Substitutions in a minibinder against a Bacillota prophage protein

The target is a prophage protein from Bacillota, possibly a single domain of it. The site consists mostly of strands, with adjoining loops, and faces helices 2 and 3 of a 91-residue minibinder.

Target sequence: MLKTNKSITLTGYSIIENKQVAYMNATISTDGGNVGSVTRSIQNQELYNANKVEVRADMDAFDKQLYAIEDELVGGATSEA

Starting binder: SRFMRLVPLLIKMARGEATKDETVELIQMIAAIAKKASQADQVRIHSIIGLVQDKKKVPQAVADMRQLAKENPNDEGIQTIARAFEEVANN

Here is the predicted structure of the unmutated complex.
Amino acid sequence: MLKTNKSITLTGYSIIENKQVAYMNATISTDGGNVGSVTRSIQNQELYNANKVEVRADMDAFDKQLYAIEDELVGGATSEA
Amino acid sequence: SRFMRLVPLLIKMARGEATKDETVELIQMIAAIAKKASQADQVRIHSIIGLVQDKKKVPQAVADMRQLAKENPNDEGIQTIARAFEEVANN
């Protein structure tokens, strides 16, 4: 009998002054919408320190998109009506 | 031809000459090439991108990418990225 497991990977980058400052990666199982792993890392500490508001907003936007994907996989949004 | 696009973009990034669109294109291209690498190695690659974006840290970025390639001799994606970083060192 065939058994499968599917997942979605979401990646995000915060770009400041044409440079990558933050990297975000998450894996979501399509079998239950559960987030299996989430990684956040800063690739340029100096630019992060000078631009925390924008970089944190980008990280928050990534999280919002991640949760929207989870919600769609779990049973869809209530907005279909 | 992906390698042929990768090298010029990487050199521009190392010289601080990449536009935002070119930076995004380069990062997405590297991510696609490295997508079969372990998650830890993908995080490492993005840390190395962070180094290469600073002219003073370009030698460290090349050295780190060379070491990652040495640790992963059978990962074609990592080997391709490492060859591109060697071209940065030579230019």
């Amino acid at each position: 009998m065939l058994k499968t497991n599917k997942s979605i990977t979401l990646t995000g980058y915060s770009i400041i002054e044409n440079k990558q400052v933050a990297y975000m990666n998450a894996t979501i199982s399509t079998d239950g919408g559960n987030v299996g792993s989430v990684t956040r890392s800063i690739q340029n500490q100096e630019l992060y320190n000078a631009n925390k508001v924008e970089v944190r907003a980008d990280m928050d936007a990534f999280d919002k998109q991640l949760y929207a994907i989870e919600d769609e996989l779990v049973g869809g949004a209530t907005s279909e009506a | 031809s992906r390698f042929m696009r990768l090298v010029p973009l990487l050199i521009k990034m190392a010289r601080g000459e990449a536009t935002k669109d070119e930076t995004v294109e380069l990062i997405q291209m590297i991510a696609a090439i490295a997508k079969k690498a372990s998650q830890a190695d993908q995080v490492r690659i993005h840390s190395i991108i962070g180094l290469v974006q600073d002219k003073k840290k370009v030698p460290q970025a090349v050295a780190d990418m060379r070491q990652l390639a040495k640790e992963n001799p059978n990962d074609e994606g990592i080997q391709t990225i490492a060859r591109a970083f060697e071209e940065v060192a030579n230019n």

All structures and binding outcomes here are computed rather than measured. Each candidate modifies the baseline, the best design so far, and substituted positions always belong to the binder.

1. P to K at position 59 changes a helix 4 residue with no lasting target contact. With lysine introduced, predicted affinity holds steady, and the baseline stays. Lysine also makes no lasting contact, which probably explains the tie.

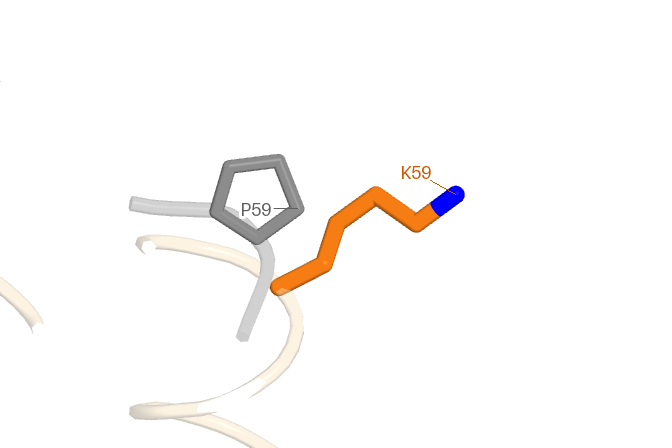
P to K at position 59, old side chain gray and new orange, with no target residue (blue in other close-ups) near enough to draw. Here and below, any dashes link polar atoms that lie close in one sampled model; the text follows the consensus of the predictions, so the two can differ.

2. I to P at position 27 accompanies H to Q at position 46. The isoleucine rests against target Y13 and Q20; the histidine contacts target Y13 and Y23 and hydrogen-bonds to Q20. Against the baseline, the pair likely loses on predicted binding. No reliable pose emerges. Proline may distort helix 2, but neither substitution is isolated.

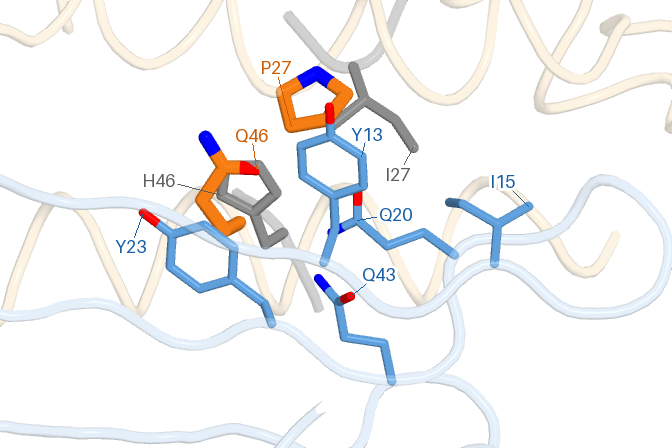
I to P at position 27 and H to Q at position 46, near target Y13, Q20 and Y23.

3. H to F at position 46 replaces the same histidine beside target Y13, Q20 and Y23. Taken on its own, it appears to disfavor modelled binding. The binder's placement is uncertain, but an aromatic ring alone seems insufficient to replace the smaller, polar imidazole.

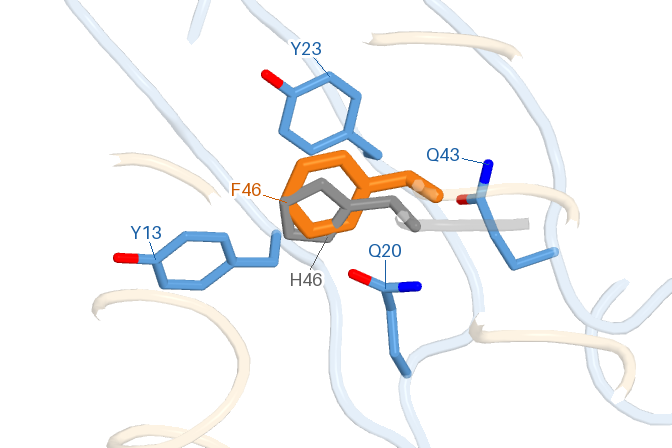
H to F at position 46, with target Y13, Q20, Y23 and Q43.

4. T to L at position 19 joins T to Y at position 23. The first threonine, in a loop, grazes target N18; the second contacts target I15 and N18 and hydrogen-bonds to the N18 backbone. This candidate is a weaker predicted hit than the baseline. Its geometry is unresolved; removing that short hydrogen-bonding side chain may matter, though either substitution could be responsible.

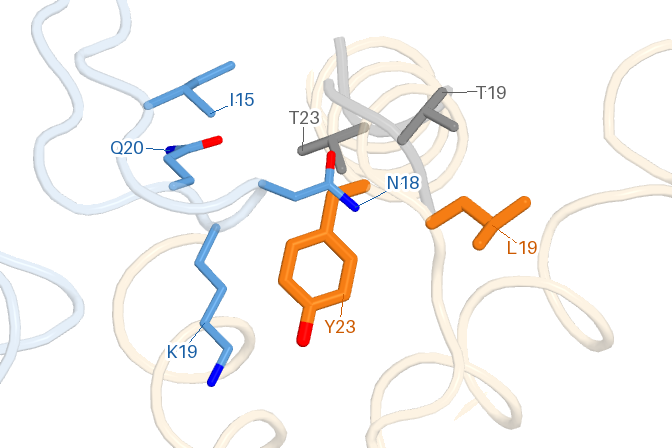
T to L at position 19 and T to Y at position 23, near target I15 and N18.

5. I to L at position 27 alters the helix 2 side chain lying against target Y13 and Q20. With leucine introduced, predicted affinity rises, making this the baseline. Leucine keeps both contacts and adds a backbone hydrogen bond to target Y13, while binder S47 gains one to target Q43. Branching farther from the backbone may suit the helix while preserving hydrophobic contact.

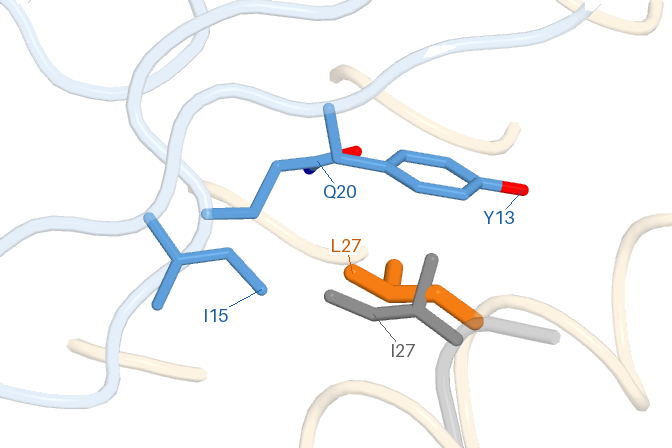
I to L at position 27, with target Y13, I15 and Q20.

6. H to F at position 46 comes with I to V at position 49. The histidine engages target Y13, Q20 and Y23, whereas the isoleucine only brushes Q20. The pair likely loses to the baseline on computed binding. No dependable complex results, and candidate 3 suggests that phenylalanine could account for the loss.

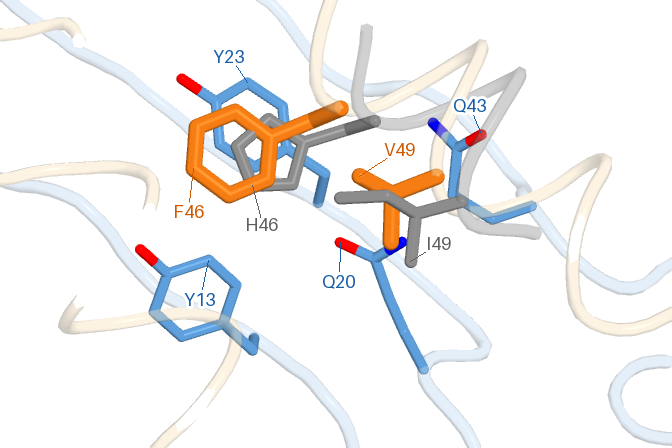
H to F at position 46 and I to V at position 49, near target Y13, Q20 and Y23.

7. L to F at position 27 is paired with S to D at position 47. The leucine contacts target Y13 and Q20; the serine has a backbone hydrogen bond to target Q43. Together they appear to disfavor modelled binding strongly. Contacts cannot be assigned. Phenylalanine might crowd target Y13, but this candidate cannot separate the two effects.

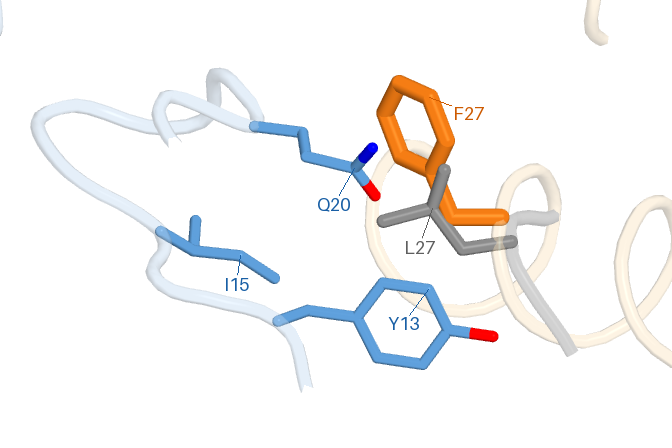
L to F at position 27, with target Y13, I15 and Q20.

8. Q to Y at position 53 replaces a helix 3 glutamine that lies against target K19 and Q20 and hydrogen-bonds to the Q20 backbone. The candidate is a weaker predicted hit than the baseline. Its pose is unreliable; a rigid ring probably cannot reproduce the flexible amide's fit.

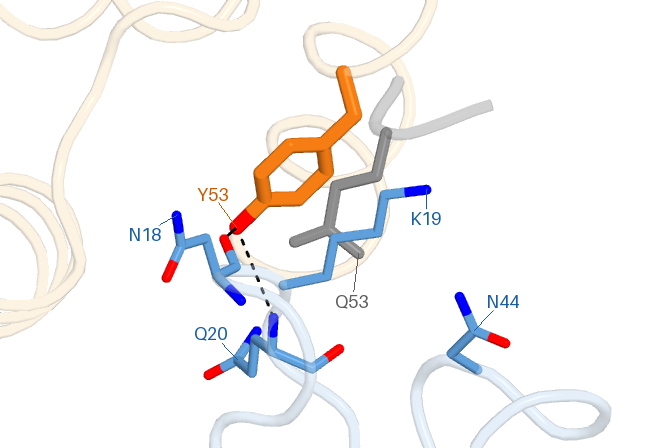
Q to Y at position 53, with target N18, K19, Q20 and N44.

9. S to Y at position 47 and I to H at position 49 change residues that respectively hydrogen-bond to target Q43 and skim target Q20. With both introduced, predicted affinity falls. The binder cannot be placed reliably, leaving the cause and each substitution's share unknown.

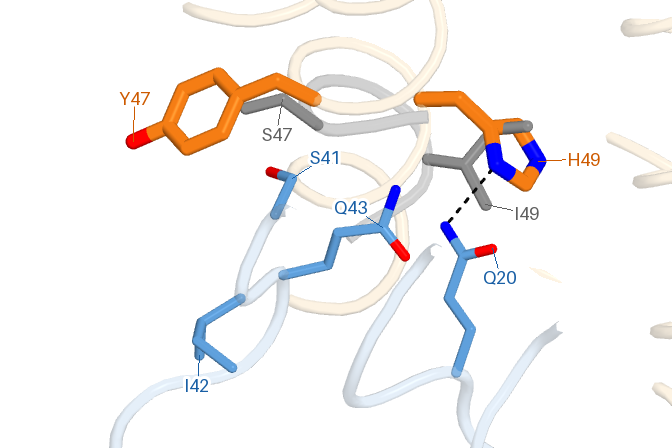
S to Y at position 47 and I to H at position 49, near target Q20, S41 and Q43.

10. S to D at position 47 alone replaces the serine with the backbone hydrogen bond to target Q43. Against the baseline, it likely wins on predicted binding and is carried forward. Aspartate hydrogen-bonds to target S41 and Q43, and binder H46 gains packing against target Q20. The short carboxylate seems suited to these donors, which points to phenylalanine as the likelier problem in candidate 7.

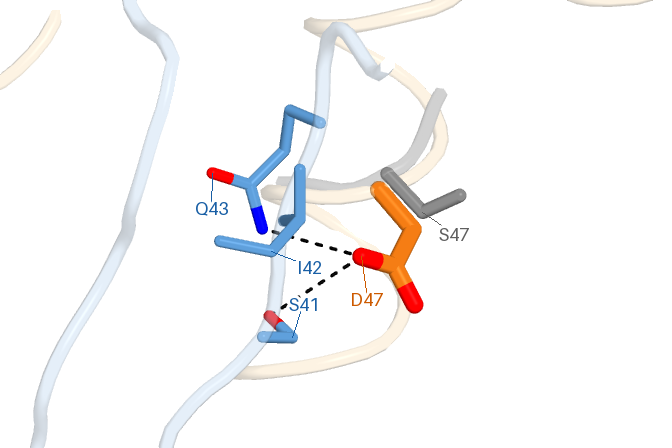
S to D at position 47, with target S41, I42 and Q43.

11. A to S at position 18 accompanies D to N at position 47. The loop alanine grazes target N18; the aspartate bonds to target S41 and Q43. Together they appear neutral for modelled binding and are not kept. Serine makes a backbone hydrogen bond to target N18, asparagine bonds only to target Q43, and binder H46 loses its packing against target Q20. Gains and losses may cancel.

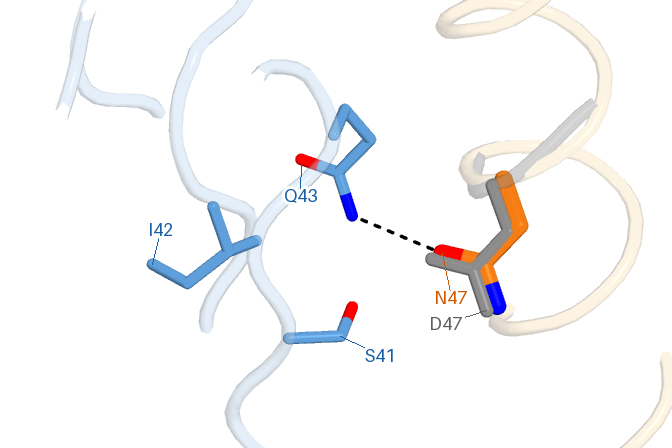
D to N at position 47, with target S41, I42 and Q43.

12. G to E at position 16 joins K to Y at position 20. The loop glycine has no lasting contact; the lysine has a backbone hydrogen bond to target N18. This candidate is a stronger predicted hit and becomes the baseline. Glutamate forms a salt bridge with target K19, while tyrosine keeps the backbone bond and rests on target I15. Charge pairing, hydrophobic contact or both may contribute.

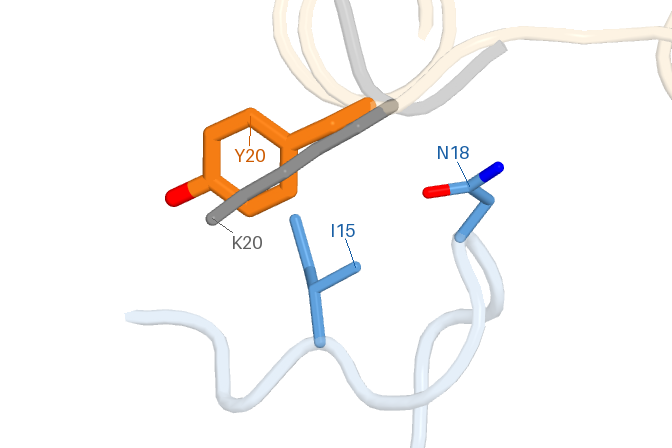
K to Y at position 20, with target I15 and N18.

13. V to W at position 24 enlarges a helix 2 residue that scarcely reaches target I15. With tryptophan introduced, predicted affinity holds steady, so valine stays. The indole meets target Y13, but binder A18 loses a backbone hydrogen bond to target N18, possibly offsetting the gain.

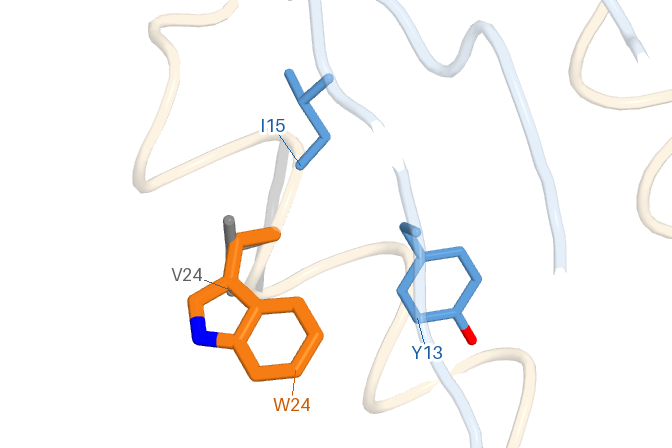
V to W at position 24, with target Y13 and I15.

14. H to Y at position 46 replaces the histidine set among target Y13, Q20 and Y23. Against the baseline, it likely loses on computed binding. Tyrosine keeps that packing, reaches target Q43 and hydrogen-bonds to target Y13, but lacks the side-chain hydrogen bond to Q20. As with phenylalanine, histidine's size and bonding geometry seem to outweigh a larger ring.

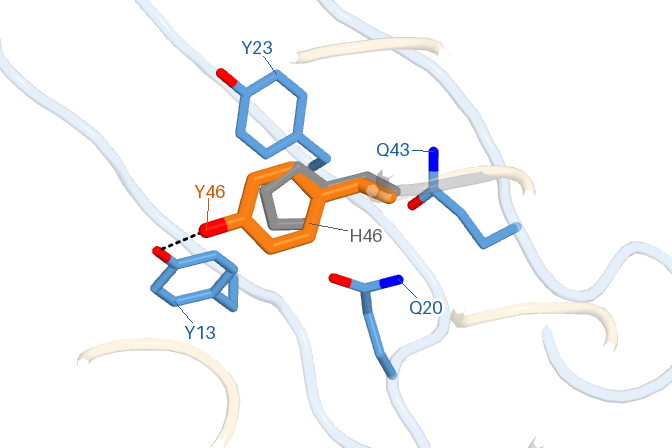
H to Y at position 46, with target Y13, Q20, Y23 and Q43.

15. Q to N at position 53 shortens the side chain contacting target K19 and Q20. Taken on its own, it appears to disfavor modelled binding. Asparagine retains only the K19 contact, suggesting that its amide falls short of the target Q20 backbone.

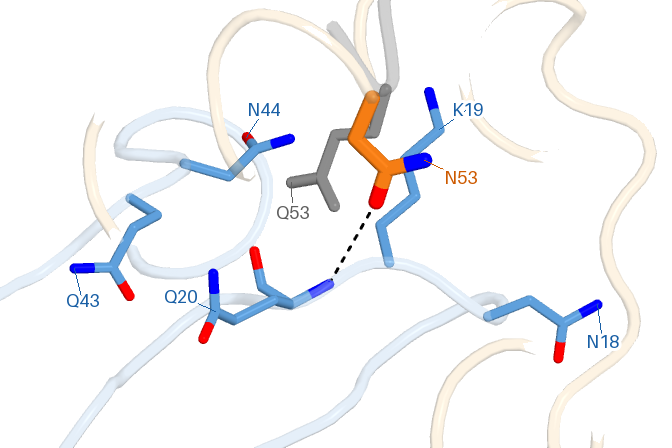
Q to N at position 53, near target K19, Q20 and N44.

16. G to Y at position 50 replaces a helix 3 glycine in slight contact with target Q20 and Q43. The candidate is a far weaker predicted hit than the baseline. No trustworthy pose is found; the helix may approach the target too closely here to admit a ring.

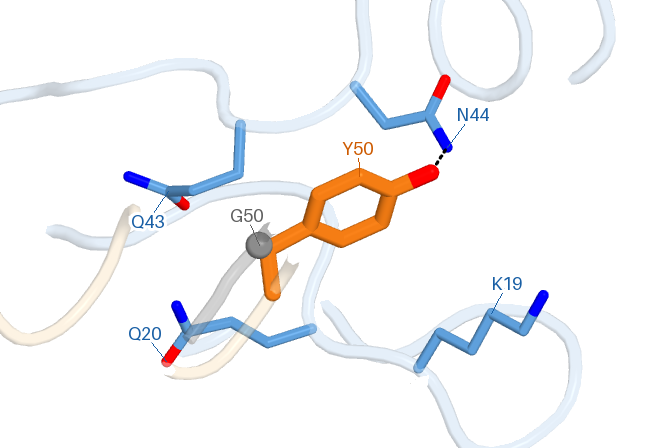
G to Y at position 50, with target K19, Q20, Q43 and N44.

17. A to D at position 31 changes a helix 2 residue that brushes target Y13. With aspartate introduced, predicted affinity rises, and the substitution is kept. It lies against target Y13 and hydrogen-bonds to it, plausibly because the tyrosine hydroxyl suits a carboxylate. Binder V43 gains contact with target Y23, although binder L27 loses contact with target I15 and binder H46 loses its backbone bond to target Q20.

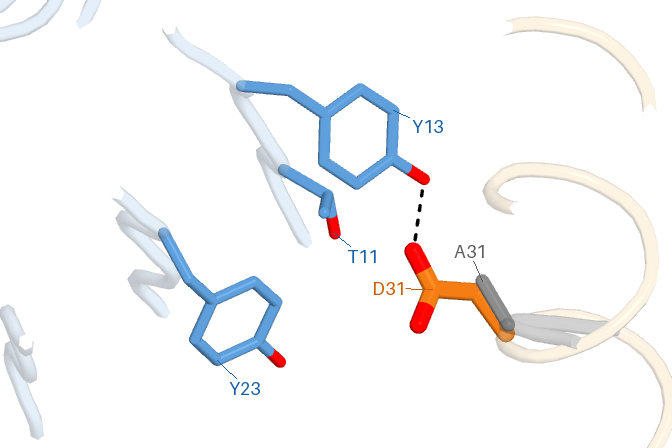
A to D at position 31, with target T11, Y13 and Y23.

18. V to S at position 43 replaces a helix 3 valine resting on target Y23 and T39. It likely ties on predicted binding, and the baseline stays. Serine only skims target Y23 and S41, so the valine's packing seems to contribute little.

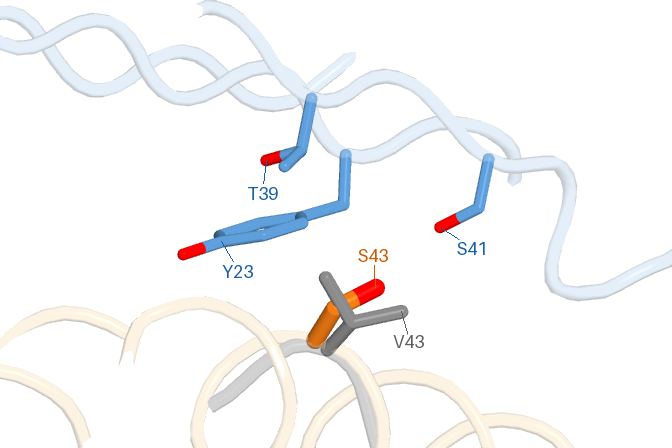
V to S at position 43, with target Y23, T39 and S41.

The best design is candidate 17, whose predicted binding is far better than that of the start. It carries the substituted residues E16, Y20, L27, D31 and D47, and its interface is modelled with confidence.

Final binder: SRFMRLVPLLIKMAREEATYDETVELLQMIDAIAKKASQADQVRIHDIIGLVQDKKKVPQAVADMRQLAKENPNDEGIQTIARAFEEVANN

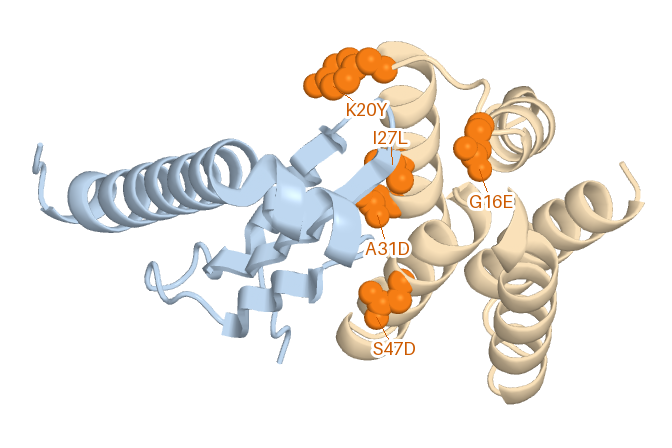
The final complex, target pale blue and binder pale orange, with side chains that differ from the start as orange spheres.

The predictions favor a binder that covers target Y13, I15 and Y23 and surrounds that packing with polar contacts. On helix 2, they favor leucine at position 27 and aspartate at 31 against target Y13, with threonine retained at 23 for the target N18 backbone. Glutamate at 16 and tyrosine at 20, favored as a pair, engage target K19 and I15. On helix 3, they favor histidine at 46 and glutamine at 53, both bonding to target Q20, and a short acceptor such as aspartate at 47 for target Q43. Binder Q39 bonds to target S37 but is untested.

The predictions argue against larger rings at position 46, a shorter or aromatic residue at 53 and especially bulk at 50. Proline and phenylalanine at 27 are also suspect, though seen only in pairs. The substitutions tried at 24, 43 and 59 make little computed difference, and added contact alone does not ensure a better design.